# Minibinder variants against a Vibrio HTH cro/C1-type protein

The starting design was an 89-residue minibinder that lay with its first two helices against an HTH cro/C1-type domain-containing protein from Vibrio. The target sequence used may be just one domain of that protein.

Target: MITSLELLDMLKAEADLHSDYAVAKFLNVSHQAVSRWRNGKVMSEETATKIARILEIDEDVIILSNIVEKQKNEKAKAALLKLMAS

Starting design: MSKEKLKEARLVLIKAYGNYGVGVPEAVKSLTEEAMDALVKGEKNALEKLKEIKKQLEKIAEENKGKEAAKNIEKIVEGFEEIIKILES

Predicted starting complex, target first:
């Protein structure tokens, strides 16, 4: 599973971006959107898959991770994580 | 064209636009998006498209000569030069 925060930090590191402002500029989102991701909010699927394509990460892994990360029911989240691991 | 070169090119493009895409005309943003799309798709003509986009960015920089935007556009053009080198290597 790859969280929105992990995906953000992967992009920032691989592209050698030195600020969240530069990340926001490239993704065409507000700096506040990036700040929300750092504070536990979940990326849109569109944003997450865009980053996945750029970084050559399996889009299916990213889509499933995005669904799990959005899951608020802890039992459902744990079940989904268990199924992803099998 | 190798997946590794395309990924490297995409990362260079992100760095160039992320750092220097400040105060630039909307055309610069649109051209950058077109370039990224070509690099993601890995089209046979991606290199030709990147060269054409670079020429258009150079024209926009000249049109903005004397403005701070021109310096930023020129830095983005330098990024495209690096991308073209990667794809030609």
């Amino acid at each position: 599973m790859i969280t929105s925060l992990e995906l953000l930090d992967m992009l920032k590191a691989e592209a050698d971006l030195h600020s969240d402002y530069a990340v926001a500029k490239f993704l065409n989102v507000s700096h506040q959107a990036v700040s929300r991701w750092r504070n536990g909010k979940v990326m849109s699927e569109e944003t997450a898959t865009k980053i996945a394509r750029i970084l050559e990460i399996d889009e299916d892994v990213i889509i499933l991770s995005n669904i799990v990360e959005k899951q608020k029911n802890e039992k459902a989240k744990a079940a989904l994580l268990k199924l992803m691991a099998s | 064209m190798s997946k590794e070169k395309l990924k490297e090119a995409r990362l260079v493009l992100i760095k160039a636009y992320g750092n220097y895409g400040v105060g630039v005309p909307e055309a610069v943003k649109s051209l950058t998006e077109e370039a990224m799309d070509a690099l993601v798709k890995g089209e046979k003509n991606a290199l030709e498209k990147l060269k054409e986009i670079k020429k258009q960015l150079e024209k926009i920089a000249e049109e903005n000569k004397g403005k701070e935007a021109a310096k930023n556009i020129e830095k983005i053009v330098e990024g495209f030069e690096e991308i073209i080198k990667i794809l030609e290597s």

All structures here are computed models, and every binding outcome is a prediction drawn from them, not a measurement.

Helix 1 of the binder supplied most of the interface. Its K7, R10 and K15 formed salt bridges with the target's E14, E56 and D16, respectively. Its L11, I14 and Y17 lay along a largely nonpolar patch that included the target's A15, L17, F26 and I54. In the following loop, the backbone of binder G21 hydrogen-bonded to target K25. From helix 2, K29 hydrogen-bonded to target N28, M36 touched target F26 and I54, and V40 rested against target R53.

Each variant was made from the best design so far, called the parent, and compared with it. All mutations were in the binder.

1. L11G was predicted to be harmless, scarcely differing from the parent, which was retained. The leucine had rested against the target's E14 and A15, whereas glycine only grazed them. Nearby contacts shuffled: binder K7 let go of target L55 but lay closer against target E14, and target I54 traded binder I14 for V40. The leucine's own contacts apparently contributed little, or the rearrangement made up for them.

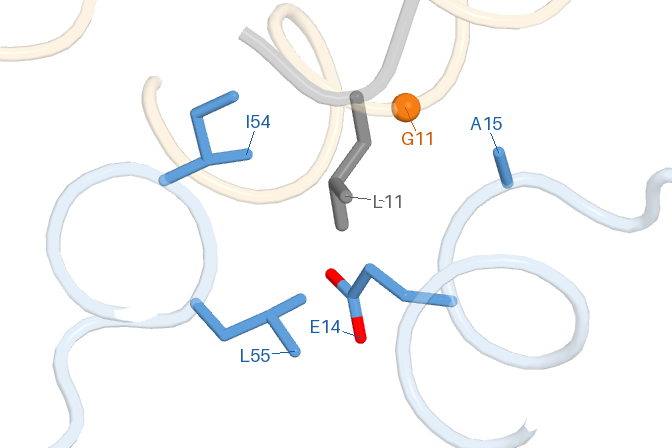
L11G beside target E14, A15, I54 and L55, with the old side chain in gray, the new one in orange and the target's residues in blue. Each close-up shows one of several predicted models, with close polar atoms joined by dashes; the discussion ignores those that don't recur across predictions.

2. G18I came out far behind in the prediction. The glycine in helix 1 had only brushed the target's A22, K25 and F26, and with isoleucine there the complex could not be modelled reliably. Light contact does not necessarily mean spare room. The helix probably passed so close to the target that a branched side chain could not fit.

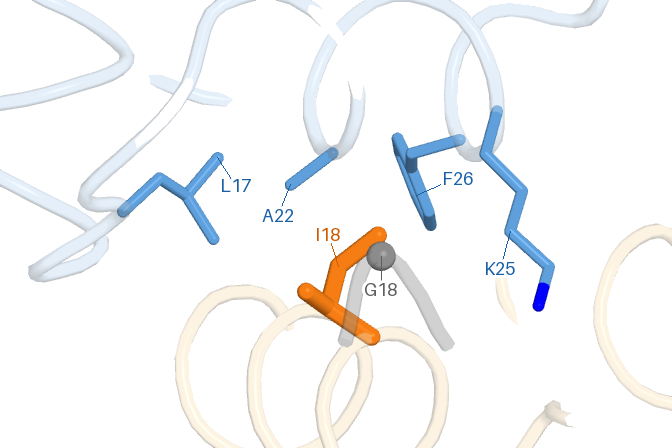
G18I with target L17, A22, K25 and F26.

3. With K7F, predicted affinity was much lower. The lysine had paired with the target's E14, hydrogen-bonded to the backbone of target L55 and leaned on that residue. Phenylalanine lay against target L55 and E56, but its ring could supply neither polar interaction. Nonpolar contact seemed a poor substitute for a positive charge between these acidic residues.

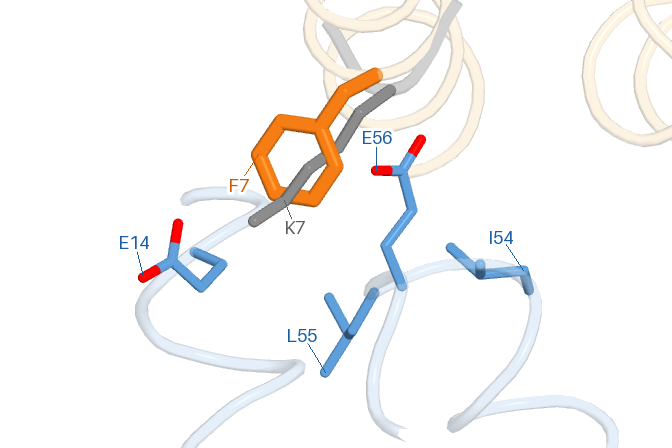
K7F near target E14, I54, L55 and E56.

4. K7D was predicted to be very harmful, and the variant had no dependable placement on the target. Aspartate is too short to reach as lysine did, and cannot donate the hydrogen bond to the backbone of target L55. It also brought a negative charge toward target E14, plausibly turning an attraction into a repulsion.

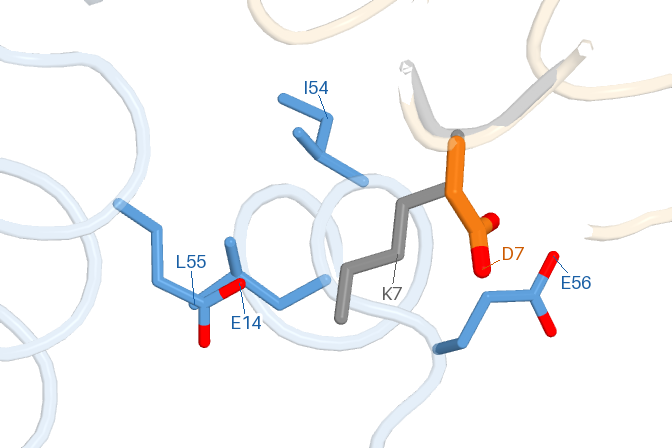
K7D laid onto the parent's pose, with target E14, I54, L55 and E56.

5. R10L fell well behind the parent in the prediction. Arginine had lain against the target's I54, hydrogen-bonded to its backbone and formed a salt bridge with target E56. Leucine made no consistent contact with the target. Binder K7 picked up a salt bridge to E56 while losing its hold on target L55, and binder N19 reached target D16 and L17. These adjustments evidently did not replace the arginine's reach and charge.

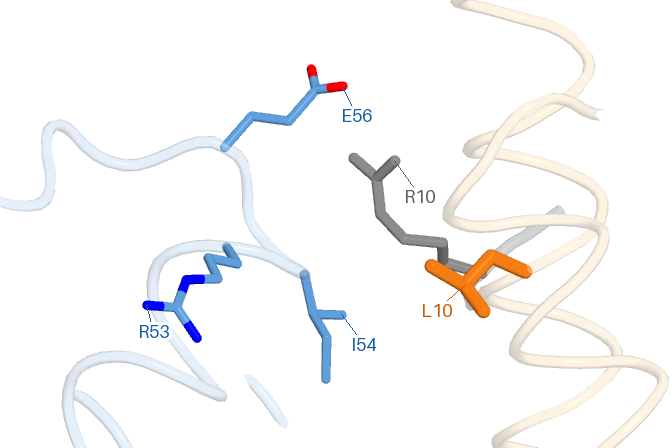
R10L alongside target R53, I54 and E56.

6. Predicted affinity dropped sharply with L11I. Isoleucine touched the target's E14 and A15 just as leucine had, and binder R10 even gained a hydrogen bond to the backbone of target R53, so the contacts do not explain the result. Since glycine was tolerated here, one possibility is that branching close to the backbone suited the helix or the local fit poorly.

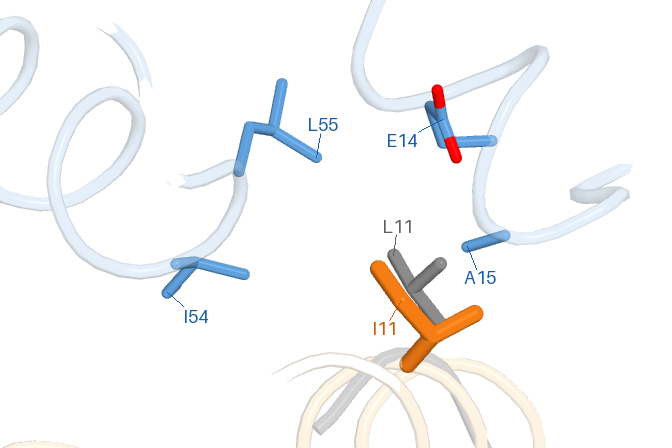
L11I and target residues E14, A15, I54 and L55.

7. L11R also came out far behind in the prediction, with no trustworthy model of the complex. Arginine might have been expected to pair with the target's E14, which the leucine had touched, but binder K7 already did so. A long, charged side chain may have crowded that pair or been hard to accommodate against target A15.

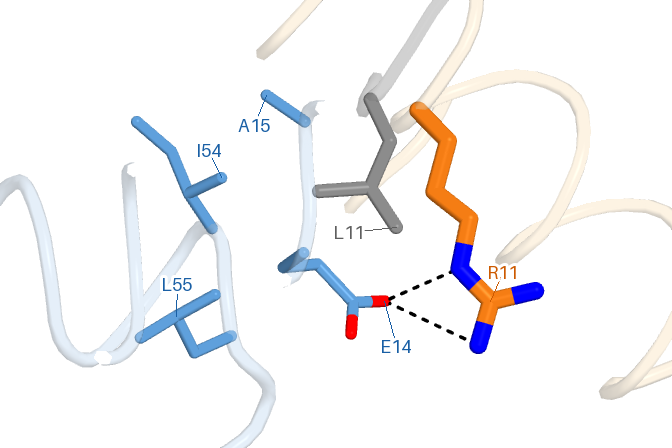
L11R facing target E14, A15, I54 and L55.

8. R10W was predicted to be strongly harmful, and the binder's position became uncertain. Tryptophan is large, but it is rigid and uncharged, so it could not reproduce the salt bridge to the target's E56. Taken with R10L, this suggested that hydrophobic bulk near target I54 could not stand in for arginine's polar interactions.

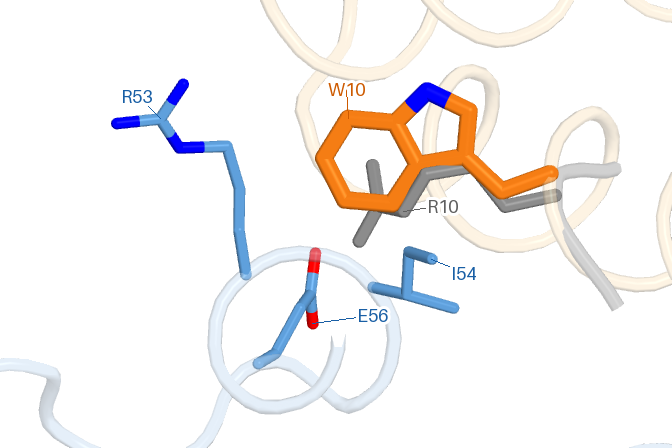
R10W next to target R53, I54 and E56.

9. For Y17L, predicted affinity was far lower. The tyrosine had lain against the target's K25 and F26, while the leucine variant gave no convincing bound arrangement. An aromatic ring offers a broad, flat face to a lysine's chain or to another ring, and the shorter leucine probably could not cover the same surface.

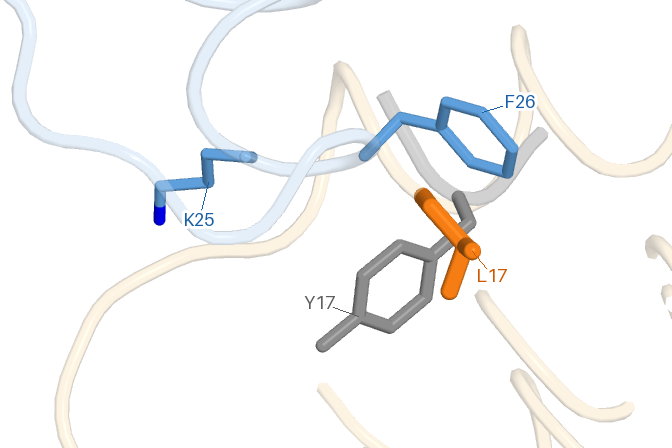
Y17L with target K25 and F26.

10. K15E put the design far behind in the prediction. The lysine had rested on the target's D16 and formed a salt bridge with it. Glutamate would set a negative charge beside that acidic loop residue, a likely reason why no reliable complex emerged.

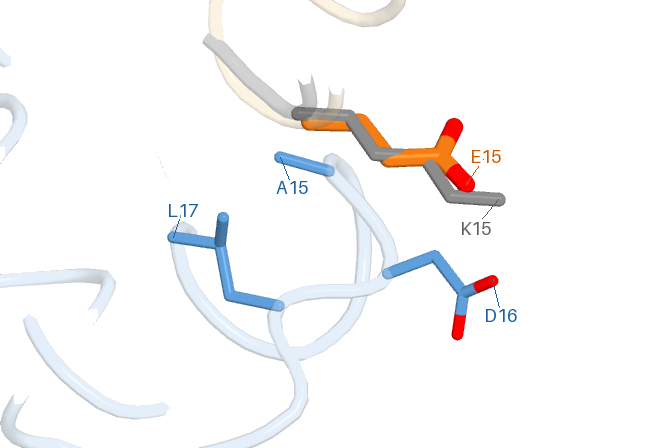
K15E near target A15, D16 and L17.

11. M36N left predicted affinity about level, and the parent stayed in place. Methionine had reached from helix 2 to the target's F26 and I54, but the shorter, polar asparagine had no lasting contact. Binder R10 also lost touch with target I54, and binder K29 no longer rested on target N28. Meanwhile, binder N19 gained hydrogen bonds to the backbone of target D16 and H18 and met target L17. Either these gains offset the losses, or the methionine had added little.

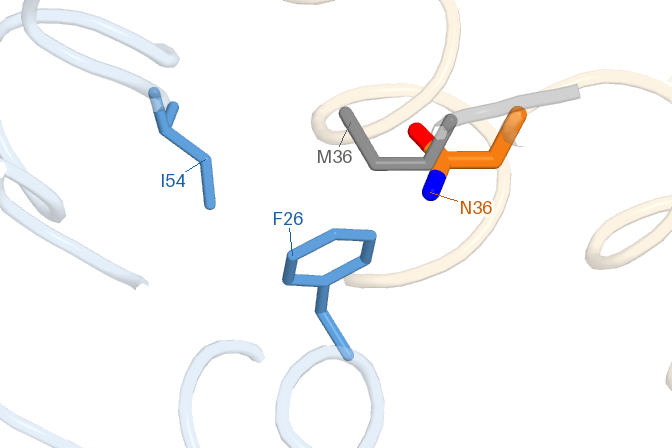
M36N opposite target F26 and I54.

12. K7G was predicted to do serious harm, and left the binding mode unresolved. Removing the side chain took away the means to bond with the target's E14 and L55, and glycine may also have loosened the helix. With aromatic, acidic and minimal replacements all far behind, the simplest inference was that the lysine's own interactions mattered.

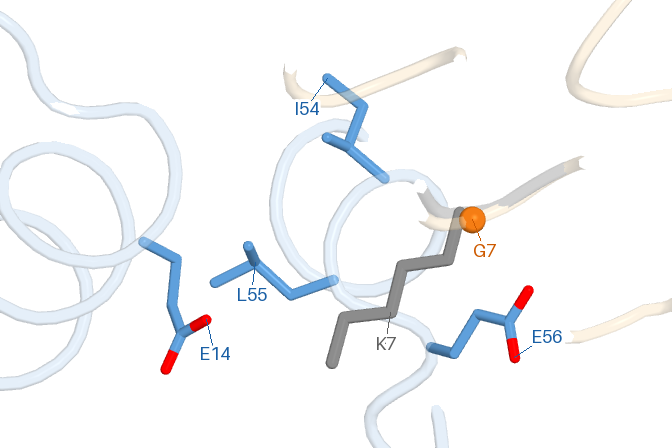
K7G shown with target E14, I54, L55 and E56.

13. Predicted affinity was much lower for K15M. Methionine, similar to lysine in length but uncharged, still touched the target's D16 without forming the salt bridge. Binder N19 gained hydrogen bonds to the backbone of target D16 and H18, while binder M36 lost target I54. Together with K15E, this pointed to the positive charge as the useful feature at position 15.

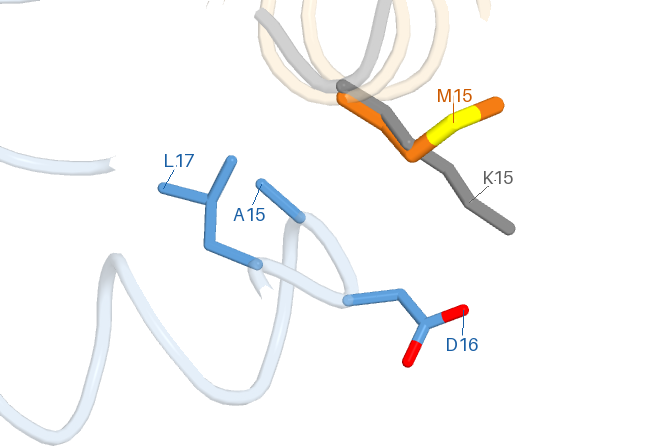
K15M beside target A15, D16 and L17.

14. V40I came out ahead in the prediction and became the new parent. Both valine and isoleucine rested against the target's R53, so no new partner accounted for the gain. The extra carbon may have fitted more snugly against the nonpolar stretch of the arginine. Isoleucine is also somewhat better suited to a helix than valine.

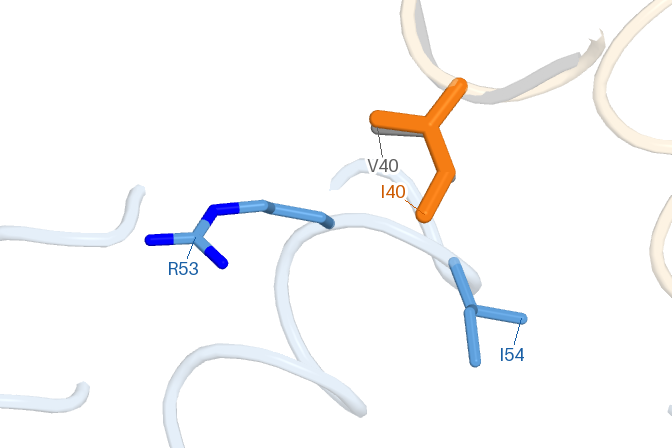
V40I against target R53 and I54.

15. M36L, added to V40I, was predicted to be helpful and was carried forward. Leucine kept the contact with the target's F26 but not the one with I54. Binder N19 engaged target D16, L17 and H18, while binder K15 drew away from target L17. Similar N19 contacts had appeared in variants that did not improve, so they cannot explain the gain alone. Leucine may have offered a less flexible nonpolar contact than methionine, and one that asparagine had lacked.

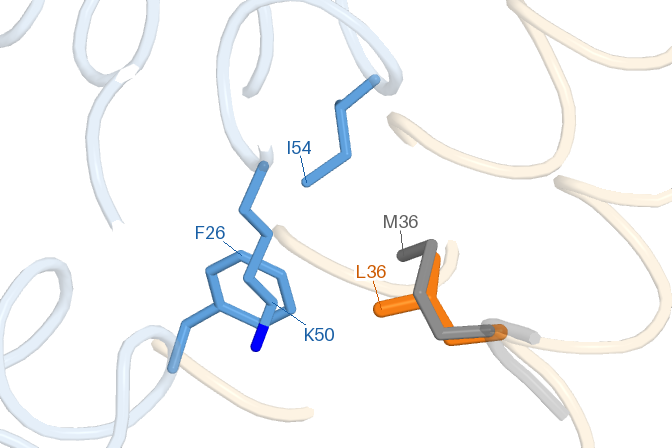
M36L with target F26, K50 and I54.

16. With I14A, predicted affinity was higher again, and the parent now carried I14A/M36L/V40I. Isoleucine had touched the target's A15, L17, F26 and I54, whereas alanine touched only F26. Around it, however, binder R10 gained a hydrogen bond to the backbone of target R53, L36 reached target I54, and I40 settled against target R53. The isoleucine may have propped the surfaces apart, with the small, helix-favoring alanine letting its neighbors seat better.

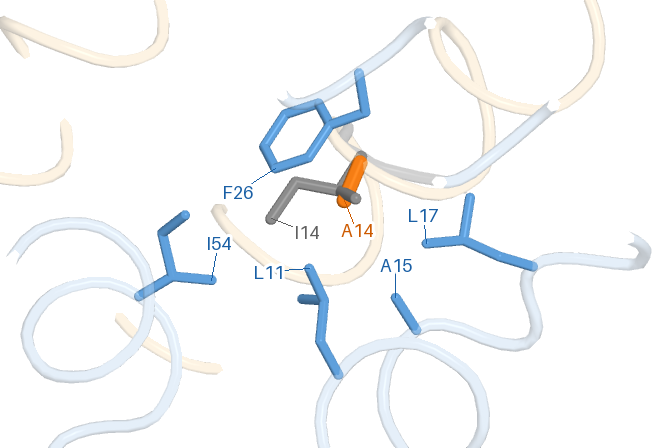
I14A among target L11, A15, L17, F26 and I54.

17. G18I, tried on this newer parent, came out far behind in the prediction. The glycine had lightly skimmed the target's L17, A22, K25 and F26, and isoleucine again left no credible complex. Shrinking binder residue 14, one helical turn away, had apparently not made room for a large side chain here.

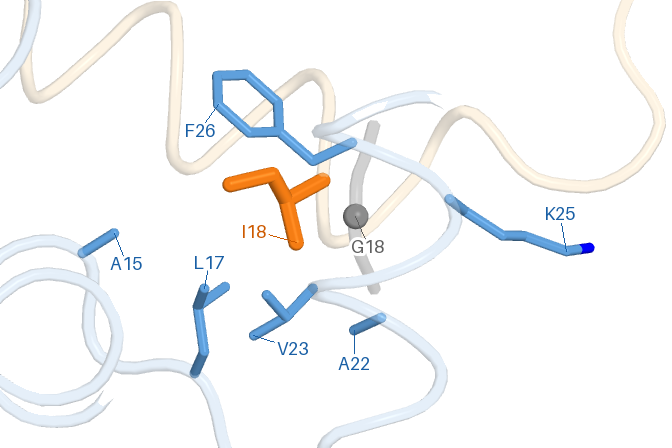
G18I on the newer parent, with target A15, L17, A22, V23, K25 and F26.

18. A14Q was predicted to be very harmful, and the binder could not be placed with any certainty. Alanine had sat against the target's F26. Glutamine restored bulk and would have pushed a polar amide into a mostly nonpolar patch, where it probably lacked both space and hydrogen-bond partners.

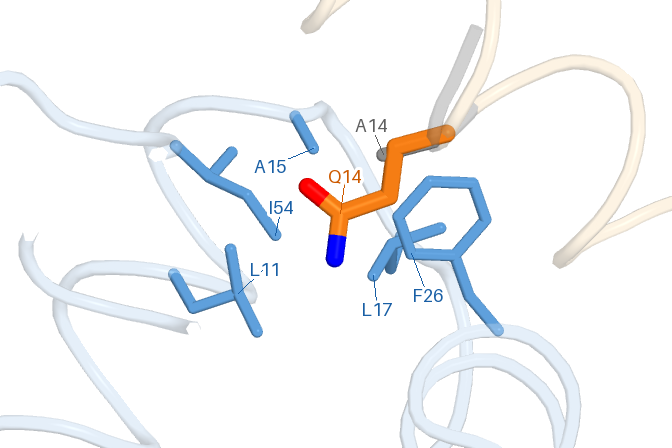
A14Q surrounded by target L11, A15, L17, F26 and I54.

The best design overall was I14A/M36L/V40I, from variant 16. It came out far ahead of the starting design in the prediction, and its interface was modelled with confidence.

Final design: MSKEKLKEARLVLAKAYGNYGVGVPEAVKSLTEEALDALIKGEKNALEKLKEIKKQLEKIAEENKGKEAAKNIEKIVEGFEEIIKILES

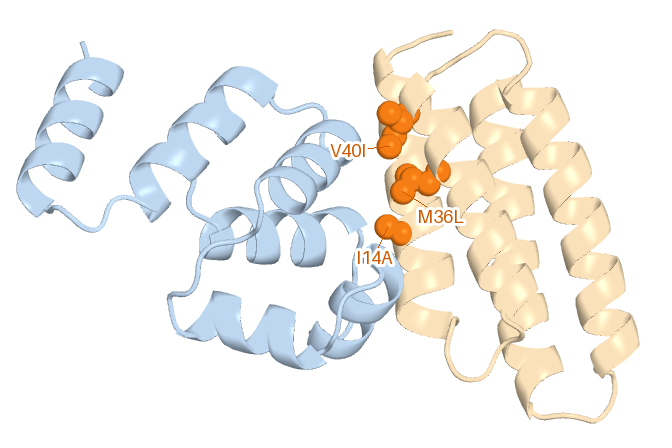
The whole final complex, with the target in pale blue, the binder in pale orange and the side chains that differ from the start as orange spheres.

For this target, the predictions favored long, positively charged side chains on binder helix 1. K7 served target E14 and the L55 backbone, R10 served target E56 and the R53 and I54 backbone, and K15 served target D16. Every neutral or acidic replacement tried at these positions was predicted to be very harmful.

Near target F26, the predictions favored small residues on that helix: alanine at binder position 14 and glycine at 18. Tyrosine at 17, beside target K25, was strongly preferred to leucine. Position 11 accepted leucine or glycine, but not isoleucine or arginine. On helix 2, the favored residues were aliphatic, with leucine at 36 against target F26 and I54, and isoleucine at 40 against target R53. Binder N19, G21 and K29 also hydrogen-bonded to the target in the final model, but were never mutated, so their importance remained untested.

The changes to avoid, by these predictions, were removing any of the positive charges at 7, 10 and 15, giving up the ring at 17, and adding bulk at 14 or 18, where the binder appeared to need a close approach to the target.